Designing a minibinder against a polyketide cyclase

Target, a polyketide cyclase from Pseudomonadota: MTVRSVNHATIRVERTYDASPERVFAAWSSVEALLRWNAMGDDWHMAYDHFDFRVGGGEVFRFGKTGGETYISTGSYQDIVPNERIISAGTMRRETTPISSSIVTVDLAPAGKGCRLVLTEQAAFLDDEDKPEYRQAGWSAMLDNLGEALKNQGAPV

Starting minibinder: MVKKKKIDARKMSIDDFAHLIRKYQKKGYTLYLSKSKILKIVSDKEIIYVSMNDKNIEAAEFFIKYMGVYEWDEDEQ

Computed backbone of the complex, before any changes:
């Protein structure tokens, strides 16, 4: 039985990619790109119910393991500076239970011919339904997947 | 024969620990977490036991649920 609680934490992940800031930014700006690097495996379902990549626009993203519980991320874009910064704010639910609310900032800067990305999530983790350690591990894995996707597309810078 | 090794991750950040997990997964190792929170990394040639801090244990439990780490029952060896 979980007592009501809020655990505030900040998650930070930094990566340097051999892709330009423009290519890294593009990977965040369309459903096609997002689904490509967010792929979790054959036994997962993933879909955007809504995606409107503009300040004041929103997104609804569903994902989960086949036969398991569905997670729903609902958010809105607070700031978008092309090729430089994306700020979103939203809530994650497991089925109907809210598990966290947060602000996510993606900062991009040139690093030689490549790009340094810093992701920061400032979150309220609710009722021990989700943990900062889970979120840190998840972002670390996903940002490594982004790096692999940037290598495998073969697109020019 | 199968070599047994240890990795001490108790001072690793979660990011470094997640990177370690993904590194061995990409090399074709299979990763197991026991109920007593022992992590082992297994291939045909070696078994690596990983010492973890509390935060890395939480991260490993995330990987069981989402990222291809398996549960292991120590009693059933």
């Amino acid at each position: 039985m979980t007592v009501r609680s809020v655990n505030h934490a900040t998650i930070r992940v930094e990566r340097t990619y051999d892709a330009s800031p423009e290519r890294v930014f593009a990977a965040w700006s369309s459903v096609e790109a997002l689904l490509r690097w967010n792929a979790m495996g054959d036994d997962w379902h993933m879909a955007y119910d809504h995606f409107d990549f503009r300040v004041g626009g929103g997104e609804v993203f569903r994902f989960g393991k086949t036969g398991g519980e569905t997670y729903i991320s609902t958010g809105s874009y607070q700031d978008i500076v092309p090729n430089e910064r994306i700020i979103s704010a939203g809530t994650m639910r497991r089925e109907t239970t809210p598990i966290s609310s947060s602000i996510v900032t993606v900062d991009l800067a040139p690093a030689g011919k490549g790009c340094r990305l810093v992701l920061t999530e400032q979150a309220a983790f609710l009722d021990d339904e989700d943990k900062p350690e889970y979120r840190q591990a998840g972002w670390s894995a996903m940002l490594d997947n982004l790096g692999e996707a940037l290598k495998n597309q073969g697109a020019p810078v | 024969m199968v070599k047994k090794k240890k990795i001490d991750a108790r001072k690793m950040s979660i990011d470094d620990f997640a990177h370690l997990i993904r590194k061995y997964q990409k090399k074709g190792y299979t990763l197991y977490l026991s109920k007593s929170k022992i992590l082992k990394i297994v291939s045909d040639k070696e078994i690596i036991y990983v010492s973890m801090n509390d935060k890395n244990i939480e991260a490993a439990e995330f990987f069981i649920k989402y990222m291809g780490v398996y549960e292991w029952d120590e009693d059933e060896q």

Every structure and binding outcome here comes from computation rather than experiment.

Trial 1. Problem: In which direction does I14K push predicted binding? Solution: Downward, so the starting design remains the current lead. Ile14, in the binder's first helix, rests against the target's Glu133, Gln136 and Ala137. With lysine there, the binder cannot be placed reliably. Although a positive charge might seem to suit Glu133, this stretch of target helix probably prefers a compact, nonpolar side chain.

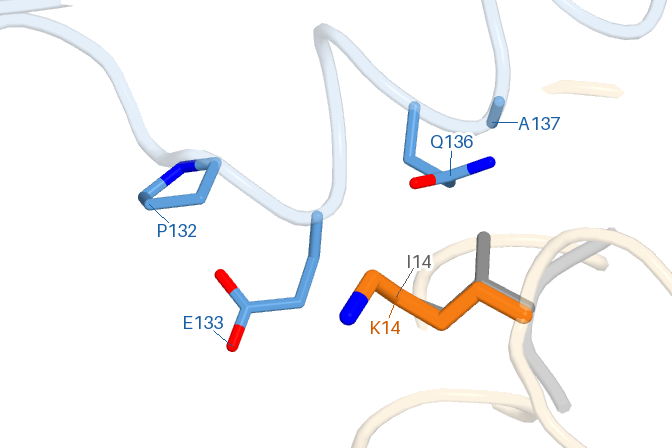
I14K near target Glu133, Gln136 and Ala137, with the old side chain in gray, the new one in orange and target residues in blue. These views use one predicted model apiece and draw its polar contacts as dashes; the text counts only contacts that most of the models share.

Trial 2. Problem: Is the D15I variant predicted to bind the target more strongly? Solution: No, it appears to bind more weakly. Asp15, in the binder's first helix, forms a salt bridge with the target's Arg15 and a hydrogen bond to its Ser140. An isoleucine side chain can make neither, which likely explains the decline, though the variant's own contacts are uncertain.

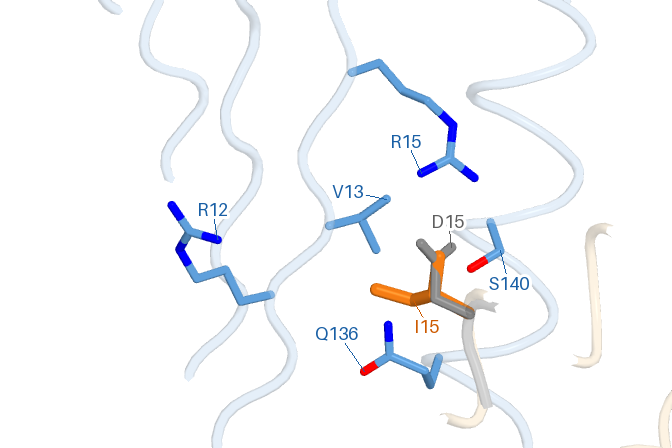
D15I overlaid on the earlier design's pose, near target Arg15 and Ser140.

Trial 3. Problem: Could F62W give the binder a tighter predicted hold on the target? Solution: No, the modelled hold stays similar, and the swap is not kept. Phe62, in the binder's second helix, lies against the target's Tyr134, Ala137 and Gly138. Tryptophan preserves a flat aromatic face, which may be why it is tolerated, but no dependable model shows how it sits.

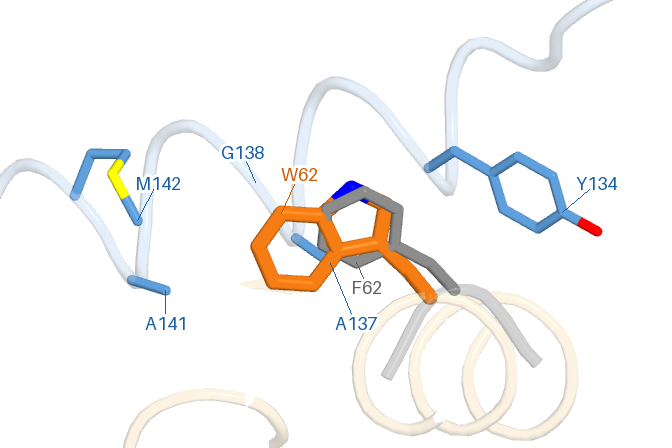
F62W beside target Tyr134, Ala137, Gly138 and Ala141.

Trial 4. Problem: Which way does F62L move computed binding? Solution: Downward. Leucine keeps binder position 62 nonpolar but removes the ring that covers the target's Tyr134, Ala137 and Gly138, and the new arrangement is unresolved. Since tryptophan is tolerated, the small alanine and glycine seem to leave a surface best covered by a broad ring.

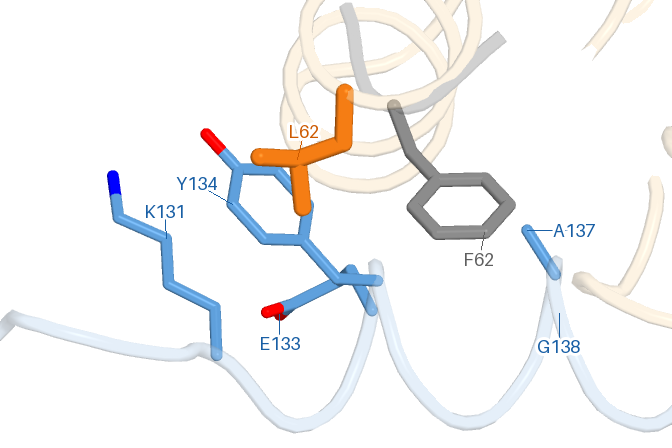
F62L overlaid on the earlier design's pose, near target Tyr134, Ala137 and Gly138.

Trial 5. Problem: Is H19Y+Y66F expected to bind the target more strongly? Solution: No, it appears comparable, and the current lead stands. In the binder's first helix, His19 hydrogen-bonds to the target's Asp144, which Tyr19 only grazes. In the second, replacing Tyr66 with phenylalanine gives up a hydrogen bond to target Tyr71, keeps the packing against Trp44 and Tyr71, and adds the target's Phe63. Gains and losses may cancel, or both swaps may matter little.

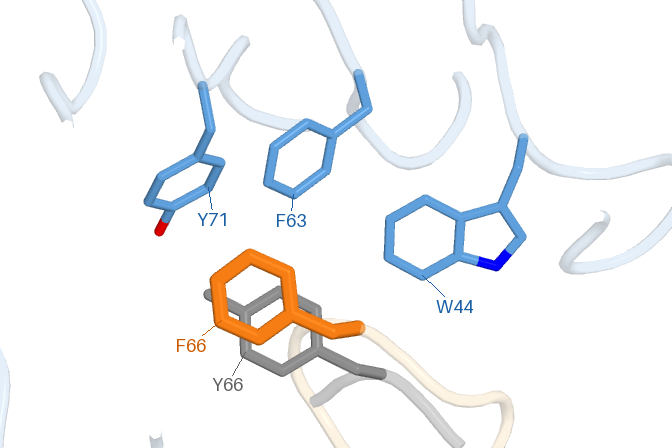
Y66F among target Trp44, Phe63 and Tyr71.

Trial 6. Problem: Could D15Q+K65H tighten the binder's modelled hold? Solution: No, a looser hold is predicted. Glutamine lacks the charge that binder Asp15 offers target Arg15, while Lys65, in the binder's second helix, only brushes the target's Trp44, Glu69 and Tyr71 before its swap. The lost salt bridge is the likelier cause, but neither new residue can be located with confidence, and their effects are not separated.

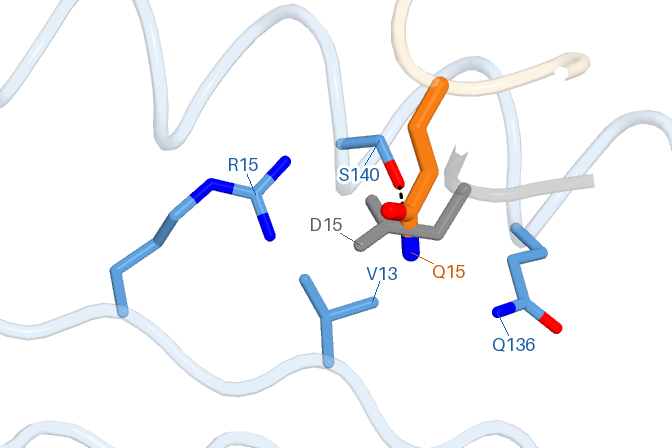
D15Q near target Arg15, Gln136 and Ser140.

Trial 7. Problem: In which direction does K26H+A59Y push predicted binding? Solution: Downward. Lys26, in the binder's first helix, makes a salt bridge with target Glu148, and Ala59, in the second, lightly meets target Glu133 and Ala137. The variant has no trustworthy placement. A shorter, mostly neutral histidine could lose the bridge, a bulky tyrosine could crowd the target helix, or both could happen.

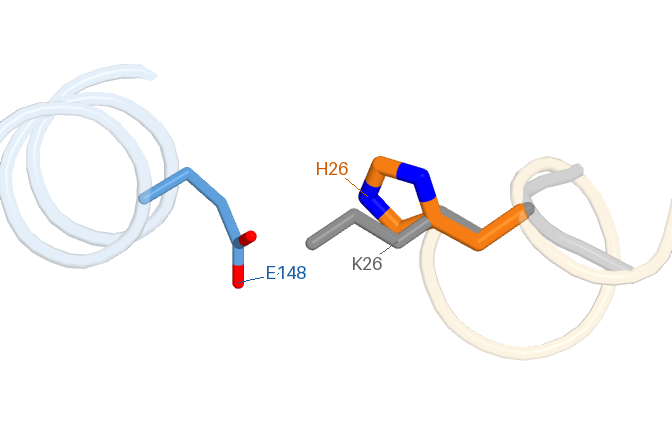
K26H overlaid on the earlier design's pose, near target Glu148.

Trial 8. Problem: Is the F63E variant predicted to bind more strongly? Solution: No, it appears to bind more weakly. The binder's Phe63, in the second helix, leans on the target's Ala137. Where the glutamate would settle is unclear, but a charged group is a poor partner for alanine's methyl group, and losing the ring may also disturb the binder's own packing.

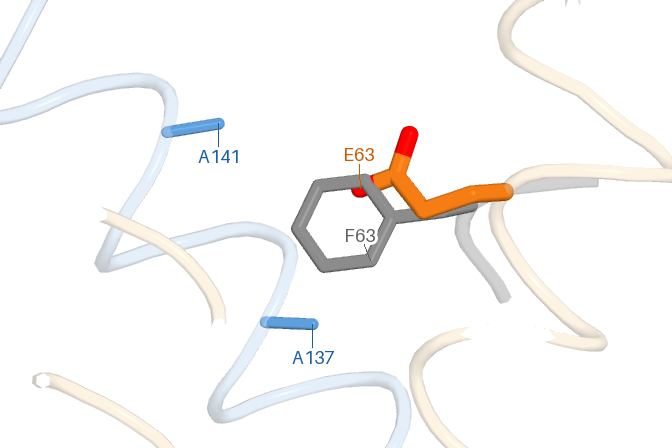
The binder's F63E swap beside target Ala137 and Ala141.

Trial 9. Problem: Could K26R give the binder a tighter predicted hold? Solution: Yes, the computed hold is tighter, and this variant becomes the current lead. Binder Arg26 keeps lysine's salt bridge with target Glu148 and also packs against that residue. Elsewhere, the binder's Met67 gains contact with target Met142. Arginine's broad, flat charged group plausibly engages the glutamate more fully, though the methionine contact may contribute too.

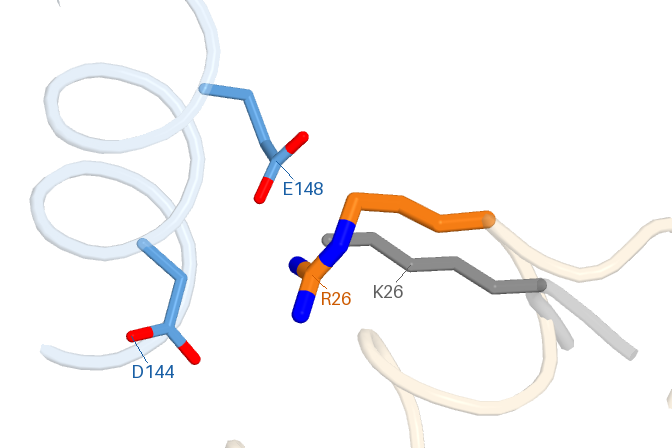
K26R near target Asp144 and Glu148.

Trial 10. Problem: Which way does A18K move modelled binding? Solution: Sharply downward. Ala18, in the binder's first helix, makes only glancing contact with the target's Ala137 and Ser140, and the lysine variant yields no reliable complex. Light contact need not mean spare room: the helices probably approach too closely here to admit a long, charged side chain.

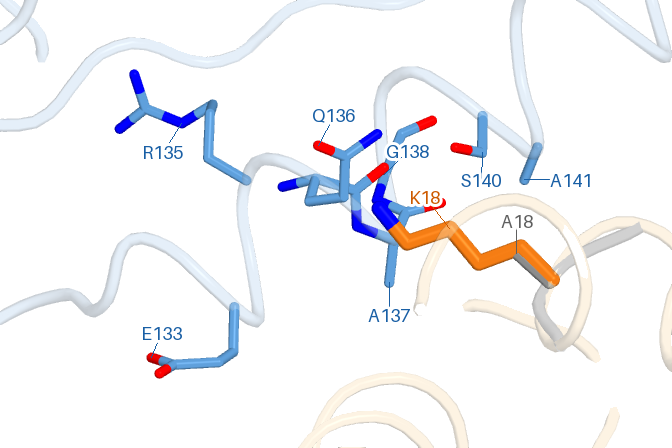
A18K overlaid on the earlier design's pose, near target Ala137, Ser140 and Ala141.

Trial 11. Problem: Is the D15N variant expected to bind the target more strongly? Solution: No, it is predicted to bind far more weakly. Asparagine nearly matches binder Asp15 in shape and could in principle still hydrogen-bond to target Ser140, but it cannot form the salt bridge with target Arg15. Its actual contacts are uncertain. Taken with the isoleucine and glutamine variants, this suggests that the negative charge is what matters.

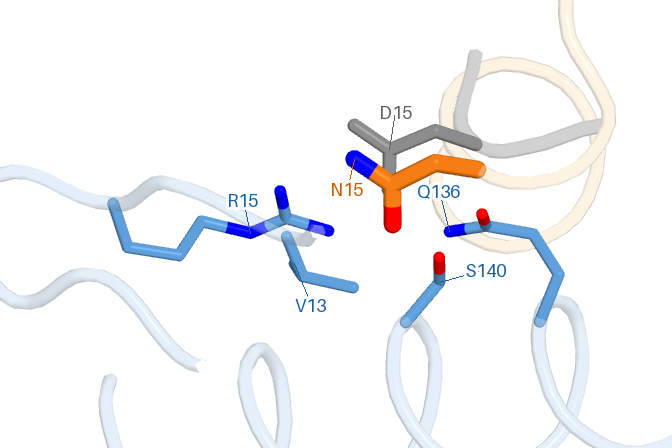
D15N overlaid on the earlier design's pose, near target Arg15 and Ser140.

Trial 12. Problem: Could E58A tighten the binder's computed hold on the target? Solution: No, the predicted hold stays similar, and the current lead is unchanged. Glu58, in the binder's second helix, forms a salt bridge with target Lys131 but also lies near the like-charged Glu133. Alanine sheds both interactions and sits against target Glu133 and Tyr134. Relief from repulsion and the new packing may offset the lost bridge.

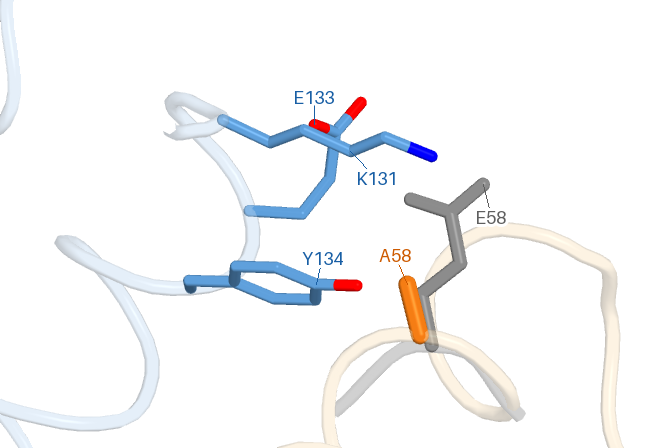
E58A beside target Lys131, Glu133 and Tyr134.

Trial 13. Problem: In which direction does E58L push predicted binding? Solution: Upward, and the swap joins K26R in the current lead. Like alanine, binder Leu58 drops the salt bridge and the repulsion and contacts target Glu133 and Tyr134, but it also retains packing against target Lys131. Since removing the charge with alanine changes little, leucine's larger nonpolar surface is the likely benefit. Even charged target residues offer carbon-rich stems to lean on.

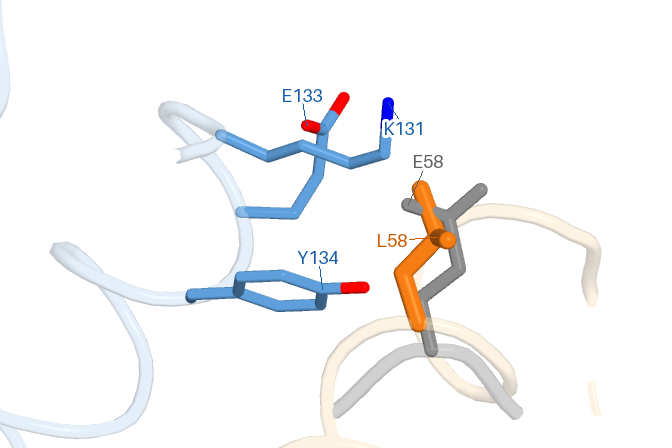
E58L beside target Lys131, Glu133 and Tyr134.

Trial 14. Problem: Is the I14Q variant predicted to bind more strongly? Solution: No, it appears to bind much more weakly. Binder Ile14 nestles against the target's Glu133, Gln136 and Ala137, whereas the glutamine variant finds no convincing fit. Both a charged and a neutral polar replacement fare worse, which points to a need for isoleucine's branched, hydrophobic shape.

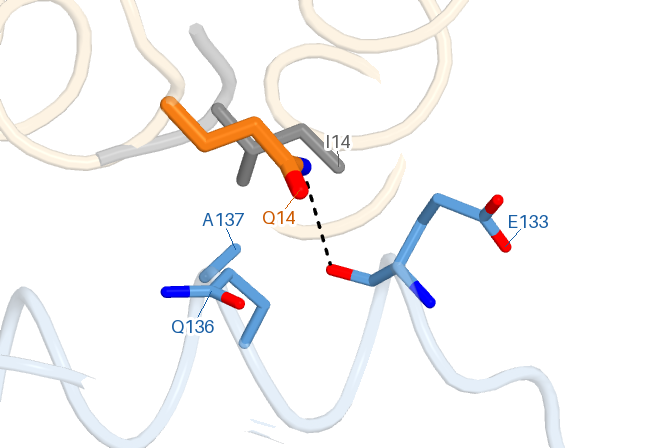
I14Q near target Glu133, Gln136 and Ala137.

Trial 15. Problem: Could H19N give the binder a tighter modelled hold? Solution: No, the predicted hold is about the same, so His19 stays. The binder's histidine hydrogen-bonds to target Asp144, while asparagine bonds to target Arg15 instead. One polar contact seems to stand in for another, and together with the earlier tyrosine variant this suggests a tolerant position.

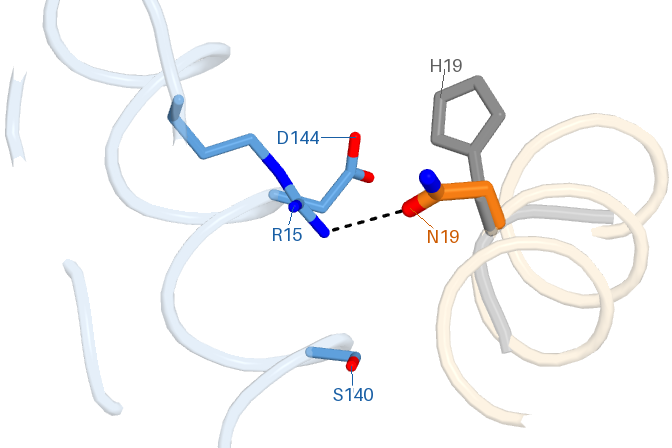
H19N near target Arg15, Ser140 and Asp144.

Trial 16. Problem: Which way does A59I move computed binding? Solution: Steeply downward. In the current lead, binder Ala59 just skims target Ala137. The isoleucine variant cannot be positioned with confidence, so contacts do not settle the cause. Its branched bulk may crowd the target or the binder's own fold, a reading that also fits the variant with tyrosine here.

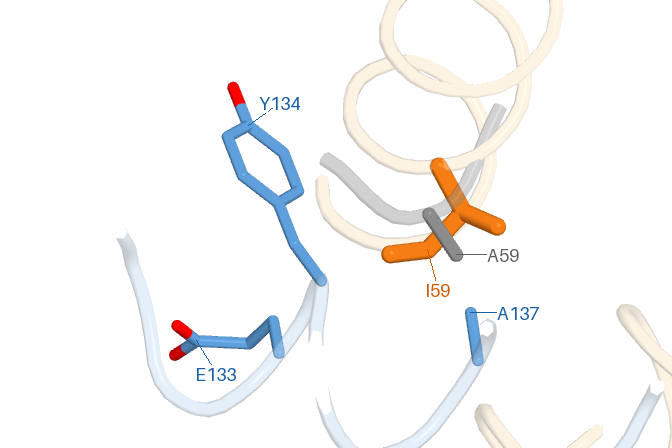
A59I beside target Glu133, Tyr134 and Ala137.

Trial 17. Problem: Is F62W+Y66F predicted to bind the target more strongly? Solution: Yes, it appears to bind far more strongly, and both swaps enter the current lead. Binder Trp62 keeps phenylalanine's contacts with target Tyr134, Ala137 and Gly138 and extends to Ala141. Binder Phe66 stays against target Trp44 and trades tyrosine's hydrogen bond to Tyr71 for packing. The binder's Glu61 and Lys65 gain hydrogen bonds to target Tyr134 and Tyr71, respectively, while its Lys55 and Phe63 lose their packing against target Glu133 and Ala137. The second helix seems to resettle. Neither swap can take the credit alone: each appears earlier in a variant with little predicted change, so they may depend on each other or on Arg26 and Leu58.

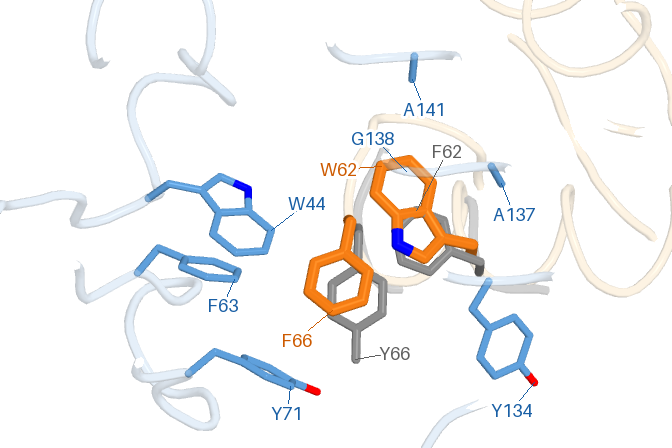
F62W+Y66F with target Trp44, Tyr71, Tyr134, Ala137, Gly138 and Ala141.

The best design overall carries K26R+E58L+F62W+Y66F. Its interface is modelled with confidence, and it is predicted to bind far more strongly than the starting design.

Final sequence: MVKKKKIDARKMSIDDFAHLIRKYQRKGYTLYLSKSKILKIVSDKEIIYVSMNDKNILAAEWFIKFMGVYEWDEDEQ

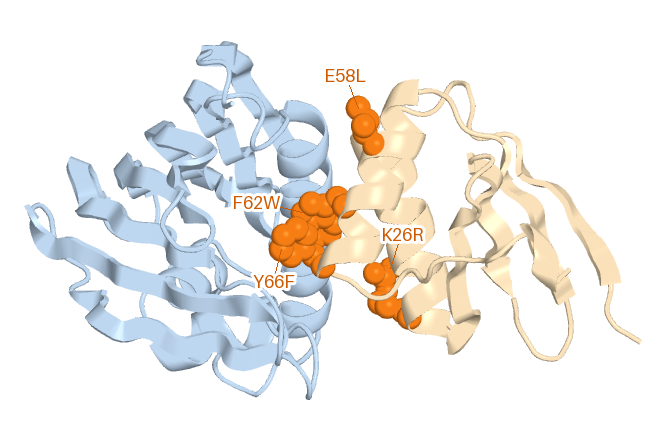
The whole final complex, with the target in pale blue, the binder in pale orange and side chains that differ from the start as orange spheres.

Along the binder's first helix, the predictions favor a hydrophobic isoleucine at position 14, a negatively charged aspartate at 15 facing target Arg15 and Ser140, and arginine at 26 facing target Glu148. Binder Arg22, never swapped, hydrogen-bonds to target Asn145 and lies against Ala141 and Asp144, while binder position 19 allows some variety.

Along the second helix, they favor nonpolar coverage: leucine at 58 against target Glu133 and Tyr134, and a large aromatic at 62 over target Tyr134, Ala137, Gly138 and Ala141, best as tryptophan paired with Phe66 against target Trp44 and Tyr71. The binder's Phe63 and the loop residue Met67 add packing around target Ala141, and its Glu61 and Lys65 supply hydrogen bonds. The predictions argue against polar side chains at binder position 14, losing the charge at 15, replacing the ring at 62 with leucine, placing an acid at 63, and putting bulky residues in place of the small alanines at 18 and 59.